Reading the interface between a nanobody and FlgA

The target is FlgA from the Telluria group, a protein that helps assemble the P-ring of the bacterial flagellar basal body. The site on it combines short helices, strand segments and loops.

Target sequence: MFNKRILPRFLTLLLIGTTKVSWSAPVAPDKLVAQVQQAAQQELKRHAELSNWSEPQFEVEVVRNTRPIGPCNAAPRVEAADVRSPARMRFVAICPDAGGWRYDFVTRAKISARVVVAANDLSSGKTVSAEDVLLERHDITGTPDAFSDLAAVQELATRRTIRAGDVIRANMLVAPTLVKRGEPVRIVAKRDQIEVSMGGEALDTGARGATIRVKNASGVTIRARVTELGQVEPVD

Starting nanobody: QVQLVESGGALVQPGGSLRLSCAASGFTFEILLMRWYRQAPGKEREWVAGMKVFRGKISYEDSVKGRFTISRDDARNTVYLQMNSLKPEDTAVYYCNVVADSQYWGQGTQVTVSS

Structure prediction before any mutation:
């Protein structure tokens, strides 16, 4: 082979002479789509952190179009335009050249995470016990308010029937009944830093904060506010 | 509209104390849970303390028991986290979480425990 050392030196000198680019090349569509997909992945990770999703997984698709993409001397950049809904976000790709271009992109995502689901059918008004719920991977694209921890939902009551396998959501839950009609209660009154309590019977059912009728130990019916399990305080 | 505003994060020395606040406003639905979470750099967000409002039931993550105290001011709809005997491993962004008709999160307040 002819002198390899001379050839690299001449090639180096030729490269110095050819560092000038006299024209821009069209941006490859697949490379730009990959840039958008990467931007979408970053936004989804941020959303998952803000929403405290456990073990989130994303399937991201950039909605295809066939429009030609113009040339760009600088590297194009991708900026978020609307990322409020993780399932469907908008990005804009920008050529920063003078007289450059802007192209809109839409991404779609399916989102799954480990979330609290019903282990069995739960009747309306049921207080959730540990046996009623489990953690399971589910599609949460439409239920971003799902719970990631079992303890959060325990001791709350169901507002409506929940089927086995359903994702537990906050709007399915209510404060449980703390006092039931016919049950004994403590009537607690505080006056001048003295706490006085006596027994009574609830005449109405109520959750925390409800005003109910209570028959006191003297047989008098009073109005009282439910304060905690089996406990009320006089209103009047 | 619903808003959660955390405050009280600061730089403190080990062994120091801080009190975090979360002011909740704009809620028209019953608040069921009020909770504190934290996130250290490079780690997942973790639960710290919580209150089941309907029972006044309070619980803590094991590493903060005896050092942290959650409390609520019903009149101001504000939840507090009193943090005593702070350690470097308590350094994190602390987040307020409220459960009502949905889950709501604050933007967080930075706590740094360093010499």

Residues are numbered sequentially along each chain, not by an antibody scheme. Nothing here is measured: every structure and every effect on binding is computed. Each variant is built on and compared with the working design, the best one so far.

Should I expect F54Y/G56P to boost binding? Prediction: no, expect a steep decline. In the binder's CDR2, Phe54 lies against target Glu155, Leu156, Ala175, Pro176 and Arg208. Tyr54 keeps much of that packing and hydrogen-bonds to the Glu155 backbone, but loses Arg208, including a backbone hydrogen bond. Pro56 makes no lasting contact, and either replacement could be responsible.

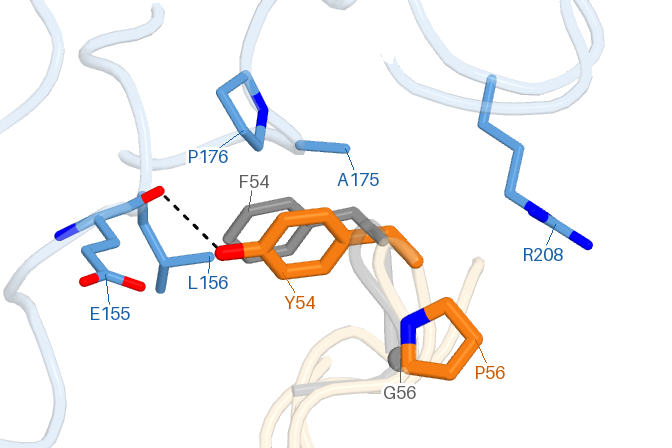
F54Y/G56P near target Glu155, Pro176 and Arg208, with old side chains gray, new ones orange and target residues blue. Dashes in these pictures mark polar contacts in a single prediction; the discussion ignores those that don't recur across predictions.

Would the E30P/L33I variant be a stronger or a weaker candidate for binding the target? Prediction: much weaker, it seems. In CDR1, Glu30 grazes target Ala175 and Leu33 rests on Ala152. The variant finds no reliable binding position. Proline and a beta-branched side chain both restrict the backbone, so the loop may be distorted.

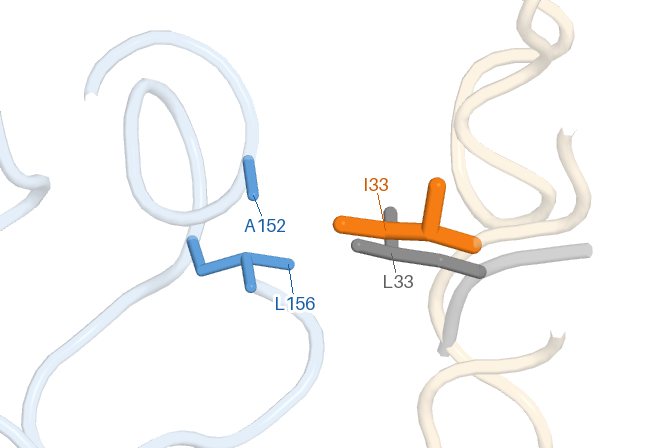
L33I beside target Ala152 and Leu156.

Could R55S cost the binder some of its grip on the target? Prediction: no, the grip tightens. Arg55 in CDR2 forms a salt bridge with target Glu155, whereas Ser55 only brushes Arg208. The lost bridge cannot explain a gain, but removing a bulky positive group near the target's arginine might. R55S enters the working design.

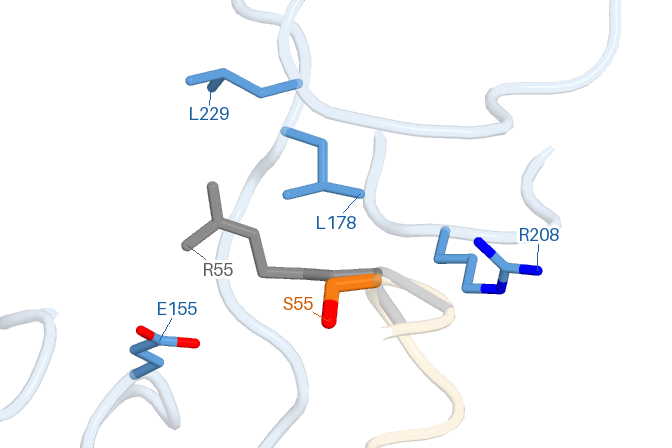
R55S near target Glu155 and Arg208.

Should I expect F54L/I58P to boost binding? Prediction: yes, a boost is likely. Leu54 gives up the ring's contacts with target Leu156 and Ala175, but its backbone now hydrogen-bonds to Glu155 as well as Arg208. Position 58 stays clear of the target, and binder Arg35 and Lys57 lose their salt bridges. A better-seated CDR2 backbone may outweigh those losses, and both replacements are kept.

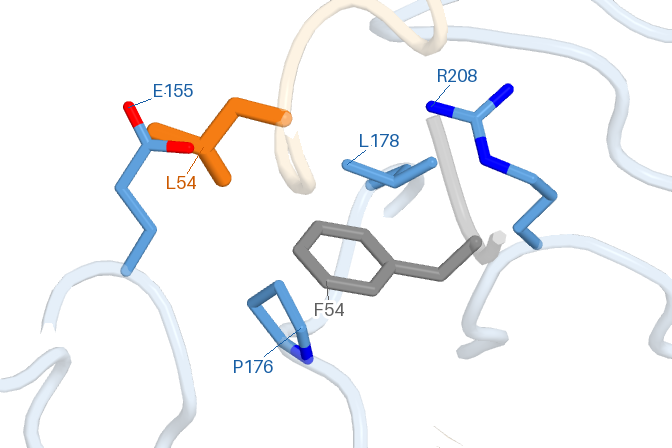
F54L near target Glu155, Pro176 and Arg208, with the old binder laid onto the new pose.

Would the G56N variant be a stronger or a weaker candidate? Prediction: far weaker, it seems. Gly56 in CDR2 hardly reaches target Arg208, and with asparagine there is no dependable pose. So faint a contact does not explain the drop.

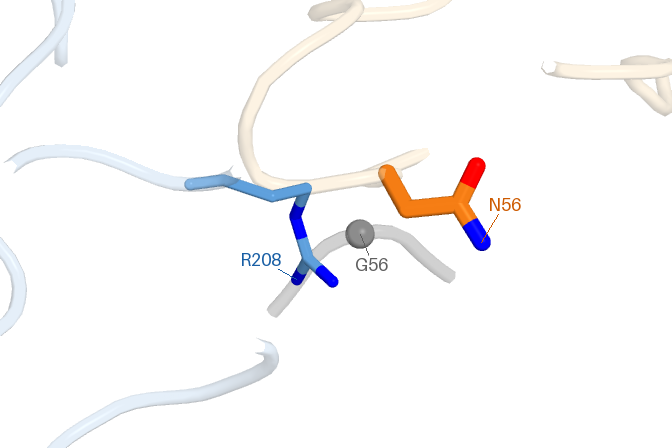
G56N beside target Arg208.

Could L54G/D101T/S102V cost the binder some grip? Prediction: yes, the grip loosens sharply, with no convincing pose. Glycine removes the leucine that lies against target Glu155 and Pro176. In CDR3, Asp101 has only glancing contacts, but valine cannot reproduce Ser102's side-chain hydrogen bonding, here to target Asp145. These effects cannot be separated.

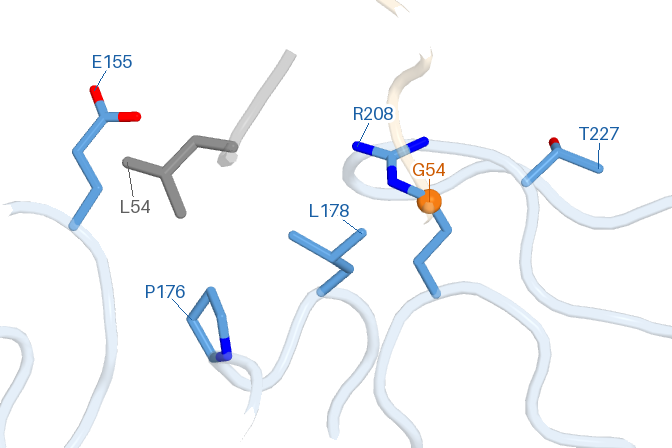
L54G near target Glu155 and Pro176, with the variant laid onto the earlier pose.

Should I expect L33N/G56N/V99I to boost binding? Prediction: yes, a boost is likely. Asn33 gives up leucine's contact with target Leu156, while Ile99 in CDR3 adds Ala152 and Leu156 to valine's contact with Phe147. Asn56 settles against Arg208, and binder Arg35 regains its salt bridge with Asp149. The extra carbon at 99 plausibly fills a hydrophobic gap, though no replacement can take sole credit. All three are kept, including G56N, whose effect evidently depends on its company.

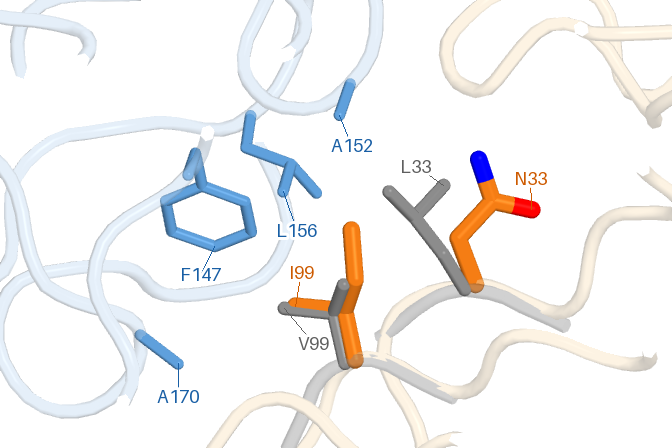
V99I and L33N near target Phe147, Ala152 and Leu156.

Would the L54Y variant be a stronger or a weaker candidate? Prediction: much weaker, it seems. Tyr54 reaches target Leu156 and Ala175, but the binder's Val53 loses its packing on Glu155 and Leu156 and its backbone hydrogen bond to Glu155. The ring appears to displace its own neighbor.

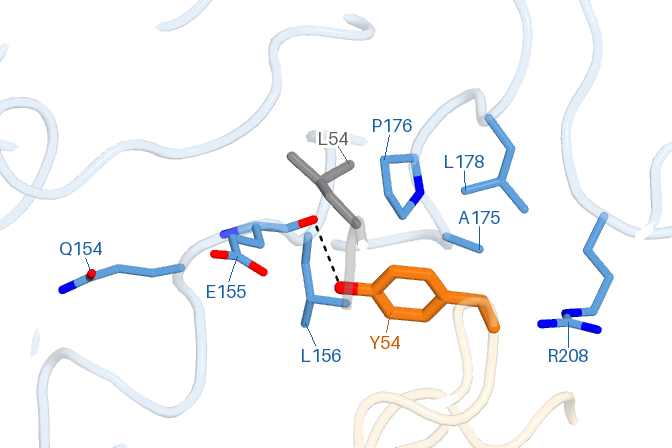
L54Y near target Glu155, Leu156 and Ala175, with the old binder laid onto the new pose.

Could L32M/S102Q cost the binder some grip? Prediction: yes, a great deal, and no trustworthy pose remains. Leu32 in CDR1 sits against target Leu156, Leu173, Val174 and Ala175, while Ser102 hydrogen-bonds to Asp145. Both new side chains are longer and more flexible, and either may fit poorly.

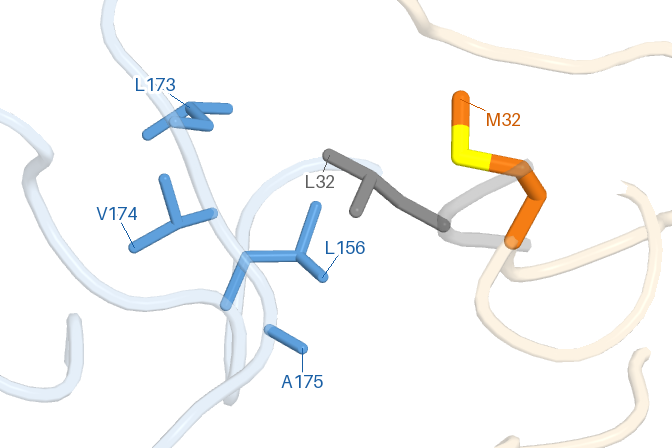
L32M near target Leu156, Leu173, Val174 and Ala175, with the variant laid onto the earlier pose.

Should I expect R35Y/D101M to boost binding? Prediction: no, expect a decline. Tyr35 in CDR1 trades the salt bridge with target Asp149 for packing and a hydrogen bond at Ala151. Position 101 loses its backbone hydrogen bond to Asn171, and the methionine lies on Leu173 and Val174. The binder shifts and its Leu32 loses those same two residues, suggesting that methionine competes for the patch.

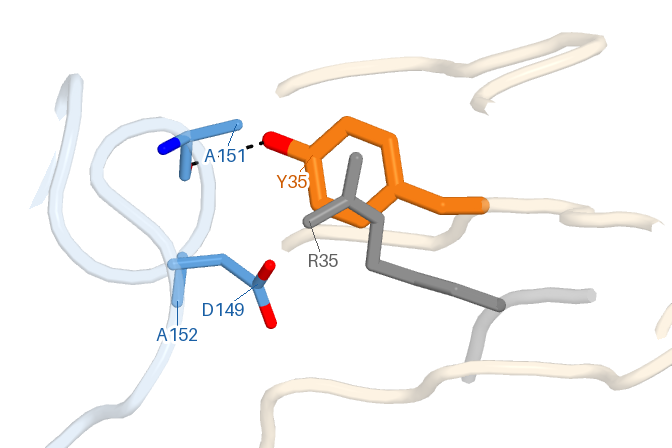
R35Y beside target Asp149, Ala151 and Ala152.

Would the V53L/S55Y variant be a stronger or a weaker candidate? Prediction: far weaker, it seems, with no clear pose. Val53 hydrogen-bonds through its backbone to target Glu155 and Arg208 and nestles against Glu155, Leu156 and Pro176, while Ser55 skims Arg208. Added bulk at either position may unseat CDR2.

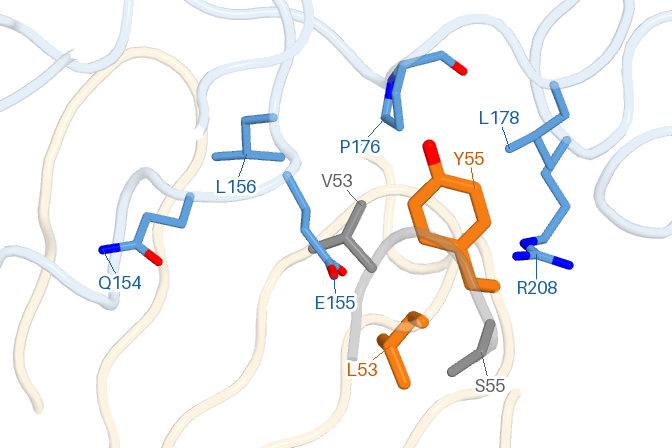
V53L/S55Y near target Glu155, Pro176 and Arg208, with the variant laid onto the earlier pose.

Could L54Y/S102P cost the binder some grip? Prediction: yes, the grip loosens greatly, and the pose becomes uncertain. Tyr54 is already unfavorable alone, and proline lacks a donor for Ser102's hydrogen bond to target Asp145. How much the proline adds to the loss is unclear.

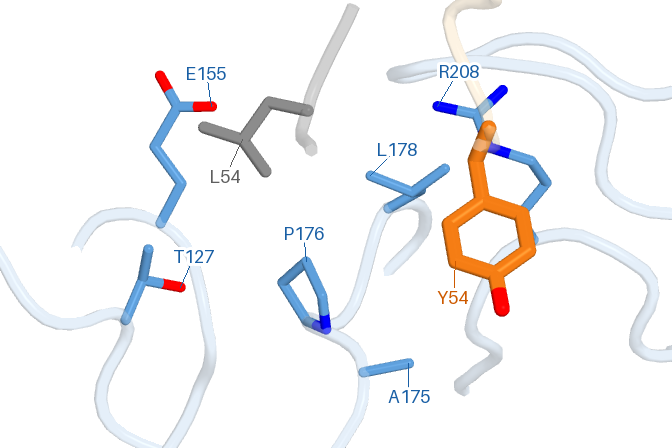
L54Y near target Glu155 and Pro176, with the variant laid onto the earlier pose.

Should I expect E30G/L32Y/L54M to boost binding? Prediction: no, expect a large decline. Gly30 gains a backbone hydrogen bond to target Arg208, and Met54 extends to Thr127 and Leu178 while losing its own bond to Arg208. Tyr32 keeps only Ala175 of leucine's four partners. Abandoning that hydrophobic patch is a plausible cause, though not an isolated one.

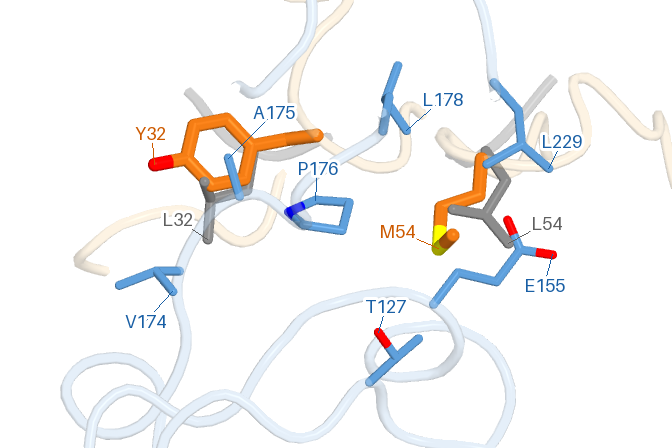
L54M and L32Y near target Thr127, Ala175 and Leu178.

Would the L32V variant be a stronger or a weaker candidate? Prediction: weaker, it seems. Val32 still touches target Leu156 and Ala175 but no longer Leu173 or Val174. It is suitably hydrophobic, yet apparently too short to span the patch.

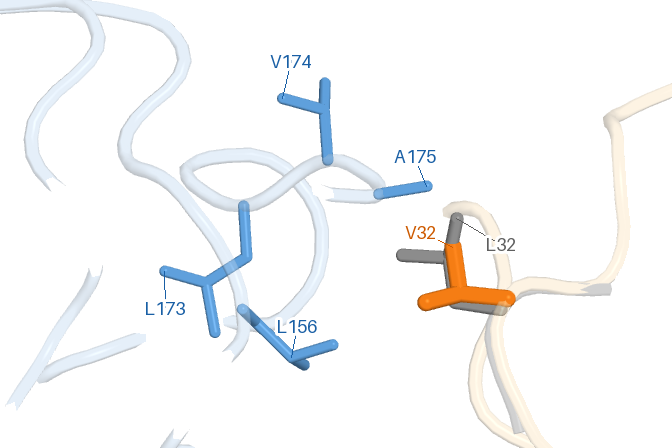
L32V beside target Leu156, Leu173, Val174 and Ala175.

Could S55R/D101V/S102T cost the binder some grip? Prediction: yes, the grip loosens severely, leaving no credible pose. Arg55 reverses a favorable replacement. Two beta-branched residues in CDR3 may also disturb the hydrogen bonds from the Asp101 backbone to target Asn171 and from Ser102 to Asp145.

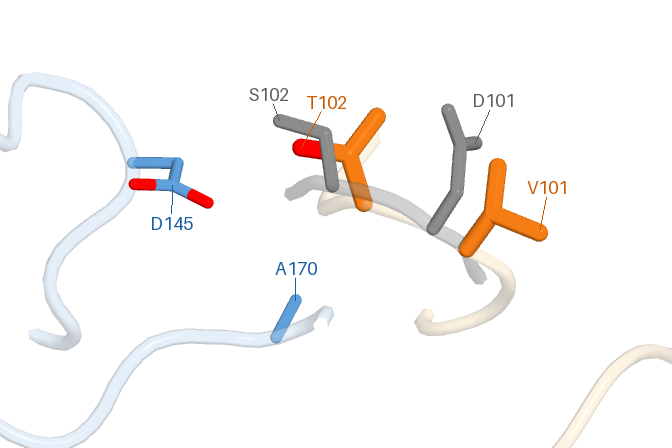
D101V and S102T near target Asp145 and Ala170.

Should I expect F29S/L54F to boost binding? Prediction: no, expect a decline. Position 29 in CDR1 has no stable target contact either way. Phe54 recovers target Leu156 and Ala175 but loses the backbone bond to Glu155, and binder Val53 suffers the same losses as with Tyr54. That again suggests crowding by a ring, although Ser29 may contribute.

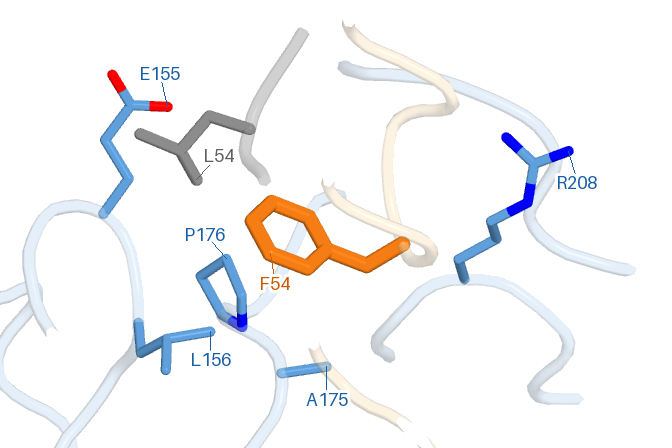
L54F near target Glu155, Leu156 and Ala175, with the old binder laid onto the new pose.

Would the L32F variant be a stronger or a weaker candidate? Prediction: much weaker, it seems. Leucine's fit against target Leu156, Leu173, Val174 and Ala175 gives way to no reliable pose. Since valine also falls short, shape probably matters here as well as hydrophobicity.

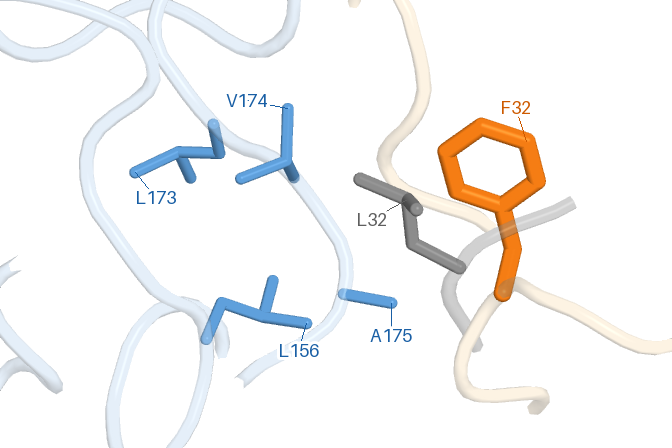
L32F near target Leu156, Leu173, Val174 and Ala175, with the variant laid onto the earlier pose.

The best design overall carries L33N/F54L/R55S/G56N/I58P/V99I. It is predicted to bind far better than the start, with a confidently modelled interface.

Final nanobody: QVQLVESGGALVQPGGSLRLSCAASGFTFEILNMRWYRQAPGKEREWVAGMKVLSNKPSYEDSVKGRFTISRDDARNTVYLQMNSLKPEDTAVYYCNVIADSQYWGQGTQVTVSS

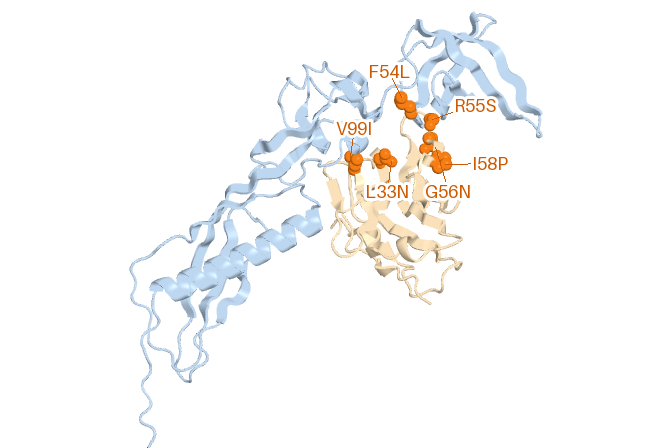
The final complex, target pale blue and binder pale orange, with side chains that differ from the start as orange spheres.

What, then, does FlgA want from a binder? The predictions favor closely fitting aliphatic side chains: Leu32 across target Leu156 and Leu173 to Ala175, Ile99 against Phe147, Ala152 and Leu156, and Val53 and Leu54 with their backbones bonded to Glu155 and Arg208. Position 55 does better with serine than arginine, and Asn56 is favored only alongside Asn33 and Ile99.

Polar contacts surround this core, though none is tested alone. Binder Arg35 and Tyr37 engage target Asp149, Asp101 bonds through its backbone to Asn171, and Ser102 and Gln103 hold the stretch from Asp145 to Phe147. Framework Arg45 and Trp105 meet Glu49, Ser51 and Asn52.

The predictions argue against rings at 32 or 54, against shortening Leu32, and against added contacts that push a well-seated neighbor off the target.